# Designing a minibinder against a Streptomyces subrutilus DUF5133 protein

The target is a DUF5133 domain-containing protein from Streptomyces subrutilus.

Target sequence: MLKPSPSVLRGLLSRYADARITLSREDTPANRLELDNVSFTLCVATATTNVRDALAAADTLLLPSAAPAPRVRAVKAVKGVKAVKTPTTA

Starting binder: SDEFKRIVELLVKWVERTPAGNELALIDEGMSEEDVEEFLRLLEEKAEEFEEKARRRGLVVAVRVVESEDGKSYEFEIKVFKSEEEAERWLNQ

A model of the two together, with the target as the first chain:
Amino acid sequence: MLKPSPSVLRGLLSRYADARITLSREDTPANRLELDNVSFTLCVATATTNVRDALAAADTLLLPSAAPAPRVRAVKAVKGVKAVKTPTTA
Amino acid sequence: SDEFKRIVELLVKWVERTPAGNELALIDEGMSEEDVEEFLRLLEEKAEEFEEKARRRGLVVAVRVVESEDGKSYEFEIKVFKSEEEAERWLNQ
Repeated sequence: MLKPSPSVLRGLLSRYADARITLSREDTPANRLELDNVSFTLCVATATTNVRDALAAADTLLLPSAAPAPRVRAVKAVKGVKAVKTPTTA
Repeated sequence: SDEFKRIVELLVKWVERTPAGNELALIDEGMSEEDVEEFLRLLEEKAEEFEEKARRRGLVVAVRVVESEDGKSYEFEIKVFKSEEEAERWLNQ
């Protein structure tokens, strides 16, 4: 089962909270766009269709049941960008 | 699987909208090697669509896969860049 990276997900939640605060202080097209972009990214990361569901899913996904395993980098490109296979630890 | 197809379709839509410099990362949780290969195939099937969506915005998209030290899990990272040079640096890290 694919899940969002906890590190990325925490960063997105922080950006979401900041975007909400920023928009509430100053309602500009740029601030609306940032909130919209991070909200959509949260929905994609959690495979949900609205931000309320994304936030609920994030709470479940971030439950402290296991620490993430250390990672070794293996890079593979999707067509159009070349990747080099590299371990992150040796 | 239909879940992987749905996820890849959502990633295409994300590439279509997200500003440069933004990244998503998905971690497999107990996927078999067969499941990982299937997801990679689906990403590759959509590669031209990823590229076209980014190109229409003057941007570049790259995907990389990071394997855990024990070889049992993978992180799939996708990021949008302003230039091919930036994407190449990211891929060569």

All structures and binding outcomes here come from computer prediction, not from measurement.

Mutant 1. With N22R/L43Y in place, the binder is predicted to fall far below the starting design. Binder N22 had hydrogen-bonded to target R15, while L43 only grazed target V78. The mutant cannot be placed reliably on the target, so its contacts are unknown. An arginine facing R15 could cause charge repulsion, but the bulkier tyrosine may also contribute.

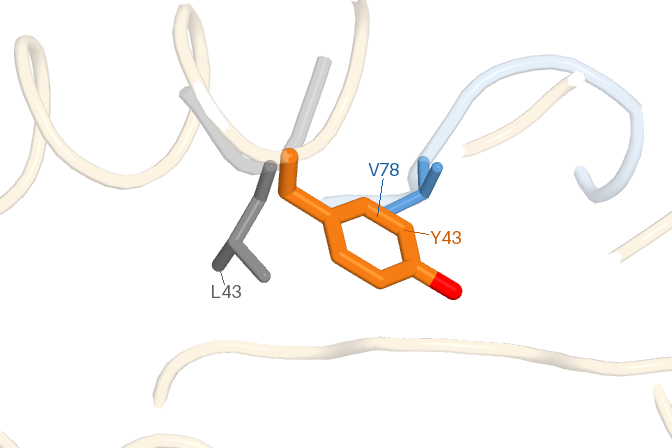
L43Y near target V78, with the mutant overlaid on the earlier pose, the old side chain in gray, the new one in orange and the target in blue. Throughout, dashed lines are the polar contacts of just the one model drawn; the text follows the consensus of the predictions, so the two can differ.

Mutant 2. Variant T18V/I27V is predicted to enhance affinity and becomes the best design so far. Loop residue 18, previously just reaching target T41, now also brushes N37 and F40. In the first strand, V27 keeps the backbone hydrogen bond to target K3 and the packing against S5. Binder L26 and V66 gain contacts with target L2 and V72, respectively, while L10 leaves target A47. Valine suits a strand, and at 18 it offers a nonpolar surface, but either substitution could explain the gain.

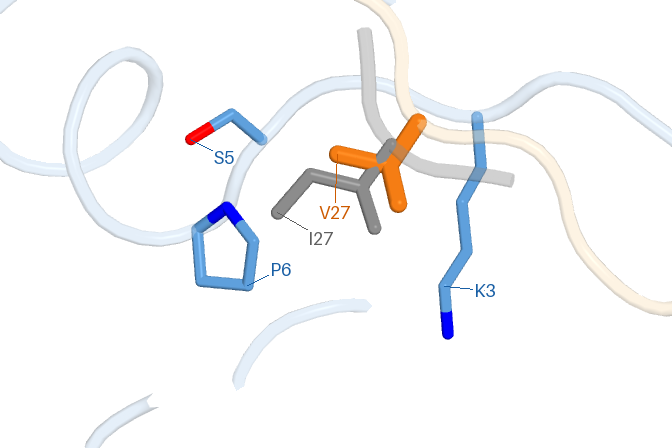
I27V beside target K3, S5 and P6.

Mutant 3. It would seem that D28I leaves predicted affinity much lower. Binder D28 lay at the fringe of target M1 and L2. Isoleucine packs directly against L2, but binder L26, M31 and F76 all lose their hold on that residue. The new side chain probably displaces better partners, a cost that a new backbone bond between binder V65 and target K76 does not appear to repay.

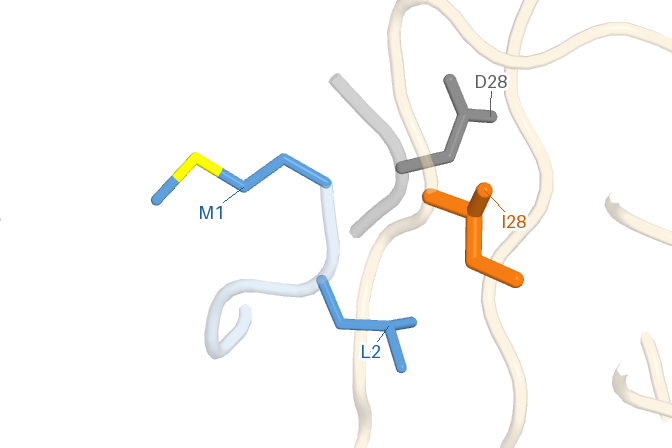
D28I beside target M1 and L2.

Mutant 4. With L24F/L43I in place, the binder is expected to perform far worse than the best design so far. Strand residue F24 meets the same target helix residues as the leucine did: T41, V44 and A45. In the second helix, I43 adds packing against target V81, and binder V63 gains a backbone bond to target V78. These contacts do not explain the loss, though the ring may fit poorly against the helix.

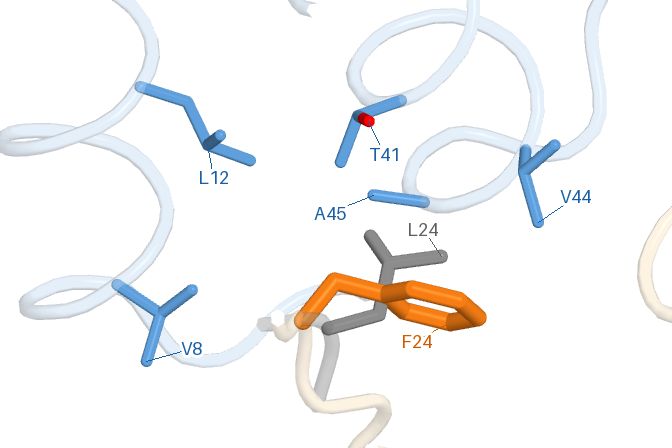
L24F among target V8, L12, T41, V44 and A45.

Mutant 5. Variant V65I is predicted to preserve affinity and is not retained. This residue in the second strand trades packing on target A77 for packing on V78. Exchanging one small hydrophobic contact for another seems to bring no net benefit.

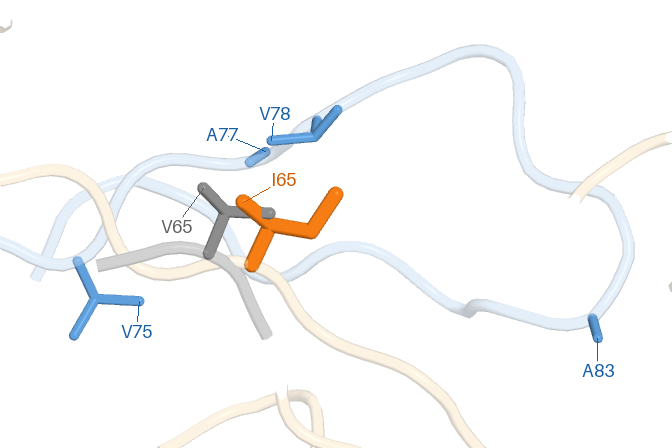
V65I near target V75, A77, V78 and A83.

Mutant 6. It would seem that A25L leaves modelled affinity far lower. Binder A25 bonded to the backbone of target S5 and nestled against V8. With leucine, no dependable complex emerges. A plausible inference is that the strands can pair here only if the side chain is small.

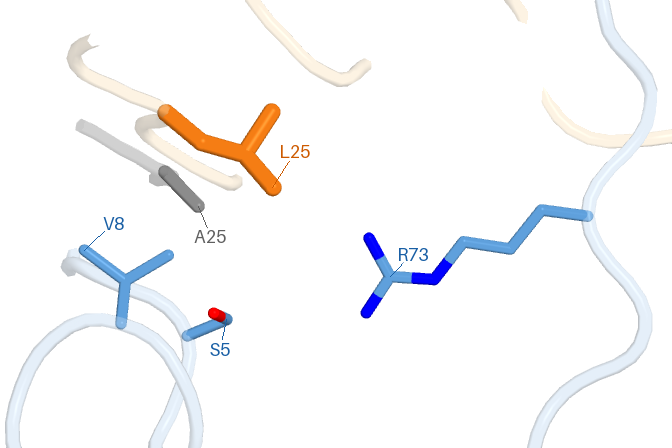
A25L with target S5, V8 and R73.

Mutant 7. With E51T/V63W in place, the binder is predicted to underperform the best design so far. Helix residue 51 goes from no lasting contact to a glancing one with target G80. Where strand residue V63 rested on target V81, tryptophan spreads over V78, K79 and G80, and the binder shifts. Binder D28 now engages target M1 and L2, but E29 loses its backbone bond to M1 and salt bridge to K3, and M31 slips off M1. Disturbing this end of the interface may outweigh the ring's added contact.

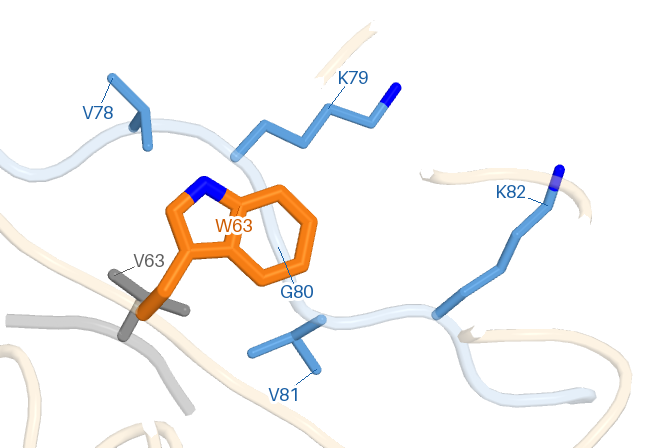
V63W along target V78, K79, G80, V81 and K82.

Mutant 8. Variant L43E/Q93E is predicted to lower affinity. Binder E43 just reaches target V81, where leucine had no consistent contact, and terminal residue 93 has none in either form. The binder moves, and its V66 loses target V72. The direct contacts say little, though a charge at 43 might unsettle the binder's own packing.

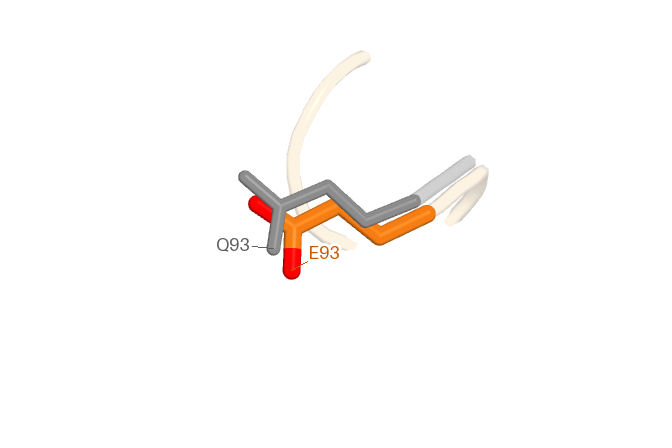
Q93E, with the old binder overlaid on the new pose and no target residue near enough to draw.

Mutant 9. It would seem that L24V/D28A/L40E leaves predicted affinity higher, and all three substitutions are carried forward. Binder V24 keeps target A45 but gives up close packing on T41 and V44. A28, like the aspartate, only skirts target M1 and L2, and helix residue E40 comes within reach of target K76. Binder V63 gains target V78, while L26 loses L2. Smaller side chains may relieve crowding, and glutamate may attract the lysine, but these effects cannot be separated.

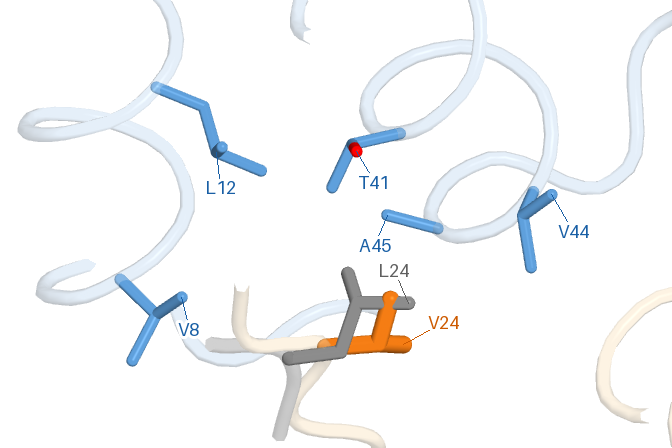
L24V among target V8, L12, T41, V44 and A45.

Mutant 10. With E40L/E67L/E88Q in place, the binder is expected to match the best design so far, which stays unchanged. Restoring L40 removes the faint contact with target K76. Binder residue 67, formerly loosely beside target V72, R73 and A74, now bonds to A74 through its backbone, while residue 88 still has no stable contact. This suggests that E40 is dispensable, unless the other substitutions mask its loss.

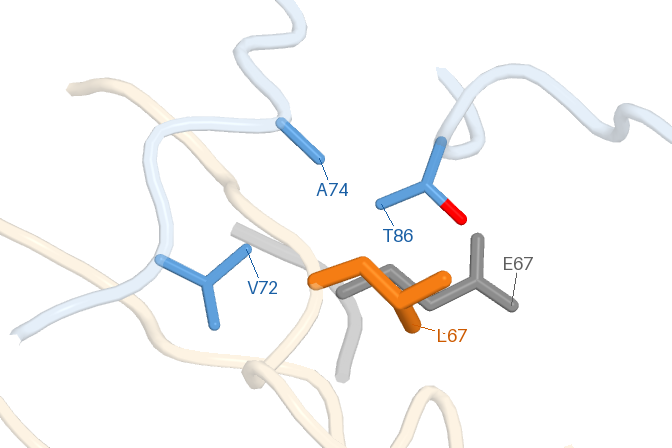
E67L near target V72, A74 and T86.

Mutant 11. Variant K13F/M31I is predicted to lower affinity sharply. In the first helix, F13 packs against target F40, which the lysine hardly reached. However, loop residue M31 had covered target M1 and L2, and isoleucine merely brushes M1. Binder E29 also loses its backbone bond to M1. Methionine's long, flexible side chain may help secure the target's N-terminus, although F13 could share responsibility.

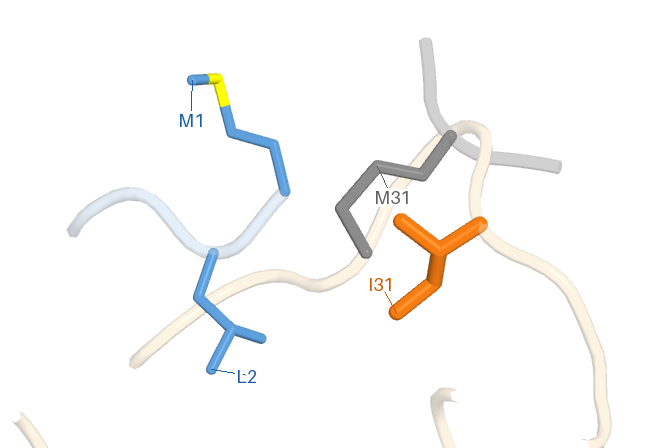
M31I beside target M1 and L2.

Mutant 12. It would seem that A47L/F50M leaves computed affinity higher, making this the best design so far. Both positions lie in the binder's second helix. Residue 47 grazes target V78 before and after, and residue 50 has no persistent target contact in either form. The contacts offer no explanation, though better packing within the binder is one possibility.

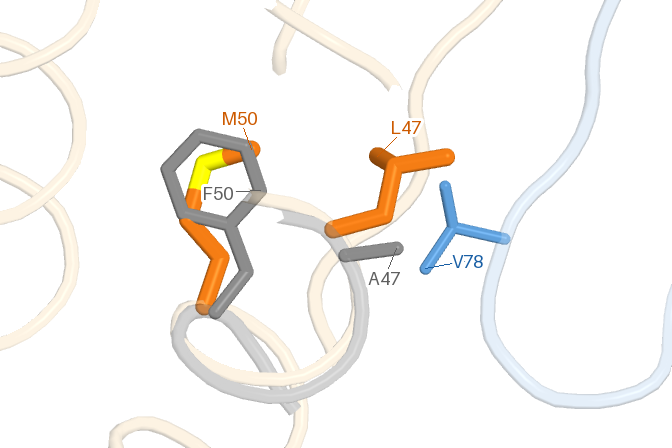
A47L/F50M, with target V78.

Mutant 13. With P19F/A28Y/E77D in place, the binder is predicted to fall well short of the best design so far. Loop residue 19 trades packing on target N37 for packing on L33 and a backbone hydrogen bond to N37. Nearby, binder V18 and N22 engage N37, and R17 forms a salt bridge with target D36. However, the shorter D77 loses the salt bridge to target R71, and Y28 packs on target L2 while binder F4 and M31 lose it. This echoes D28I and suggests crowding at 28, though the other substitutions may matter too.

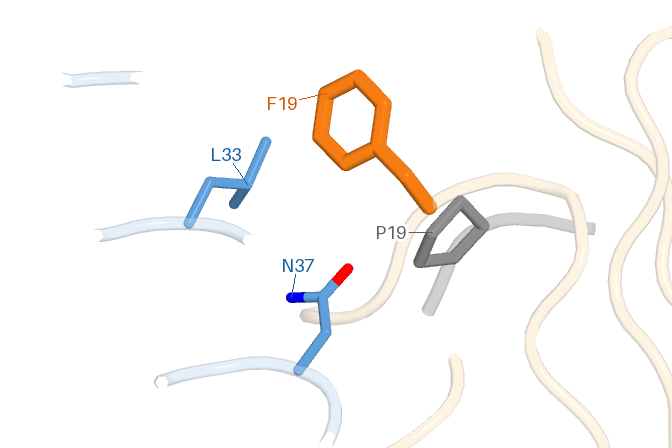
P19F beside target L33 and N37.

Mutant 14. Variant R6E/V27K is predicted to reduce affinity greatly. Glutamate in the first helix removes the hydrogen bond from binder R6 to the backbone of target A47. K27 keeps its backbone bond to target K3 but no longer packs on S5. The binder shifts, and its F76 regains target L2. Either lost contact could be costly, as could placing a positive charge near K3.

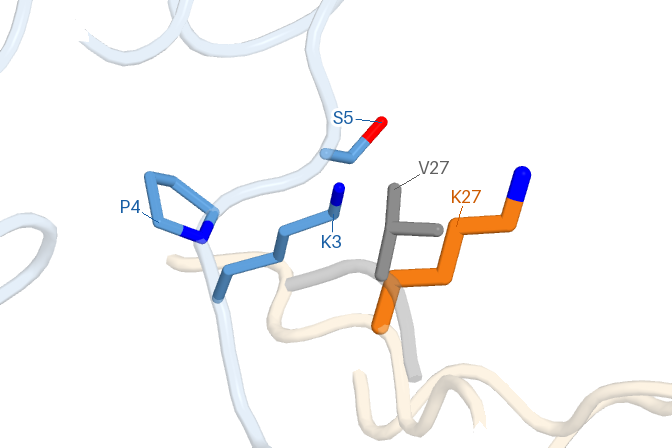
V27K beside target K3, P4 and S5.

Mutant 15. It would seem that N22F leaves predicted affinity higher, and it is retained. Binder N22 offered a hydrogen bond to target R15, whereas phenylalanine packs against R15, N37, V38 and T41. The binder settles differently, and the backbone of its G21 now bonds to R15. The ring probably fills a space between the target helices while its neighbor takes over the polar role.

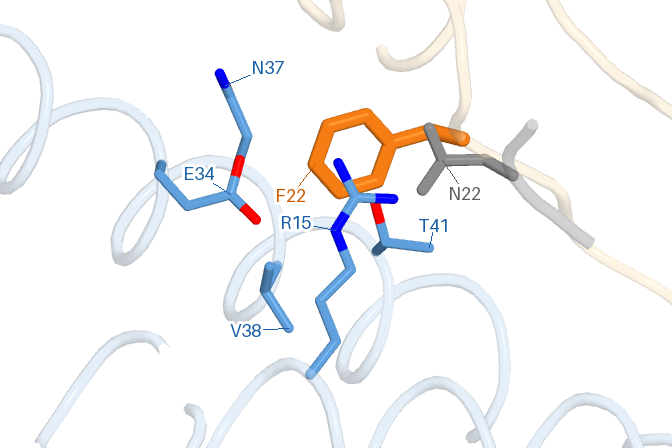
N22F among target R15, E34, N37, V38 and T41.

Mutant 16. With L26Y/E84M in place, the binder is predicted to equal the best design so far, so neither substitution is kept. Strand residue L26 lay loosely against target L2, K3, P4 and A45. Tyrosine packs on A45 and hydrogen-bonds to the backbone of target V44, while M84 in the third helix newly brushes target V81, K82 and A83. Binder L10, V63 and E67 also gain contacts, showing that more contact need not improve the prediction.

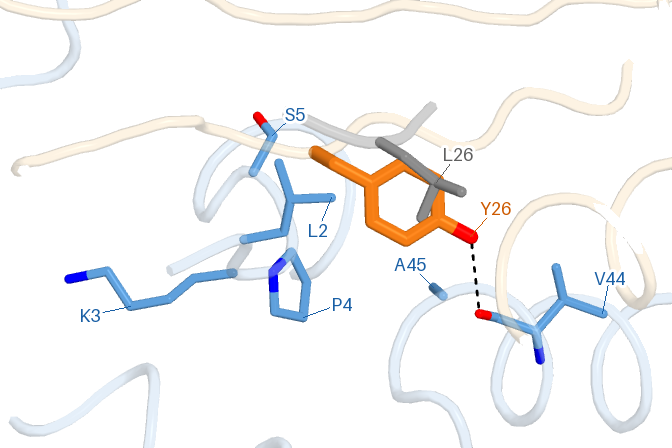
L26Y among target L2, K3, P4, S5, V44 and A45.

The best design overall is mutant 15, which carries T18V/N22F/L24V/I27V/D28A/L40E/A47L/F50M. Its interface is modelled with confidence, and it is predicted to bind far better than the starting design.

Final binder: SDEFKRIVELLVKWVERVPAGFEVALVAEGMSEEDVEEFERLLEEKLEEMEEKARRRGLVVAVRVVESEDGKSYEFEIKVFKSEEEAERWLNQ

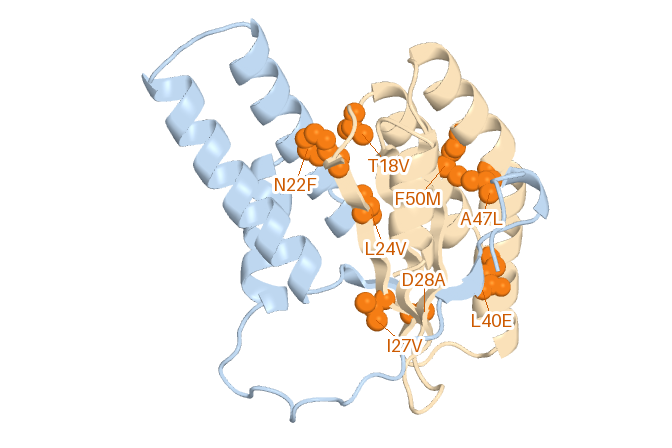
The final complex, with the target in pale blue, the binder in pale orange and the side chains that differ from the start as orange spheres.

The predictions favor a binder that pairs with the target's N-terminal strand, with the backbones of binder residues 25, 27 and 29 bonding to target S5, K3 and M1. Binder F4, I7, M31 and F39 supply hydrophobic packing around target L2. Against the target helices, binder W14 covers F40, T41 and V44, R17 meets D36 and F40, and V18 and P19 rest on N37. Of these, F4, I7, W14, R17 and F39 were never varied, so their value is inferred from contacts alone.

The clearest single gain is an aromatic ring at binder position 22, beside target R15 and V38. Along the rest of that strand, the predictions favor compact side chains: alanine at 25 and 28, and valine at 24 and 27, though only A25 is supported by a direct single comparison. They disfavor leucine at 25 and bulk at 28. With less certainty, since these came in combinations, they also disfavor positive charge at 22 or 27, large rings at 24 or 63, and replacing M31 or L43.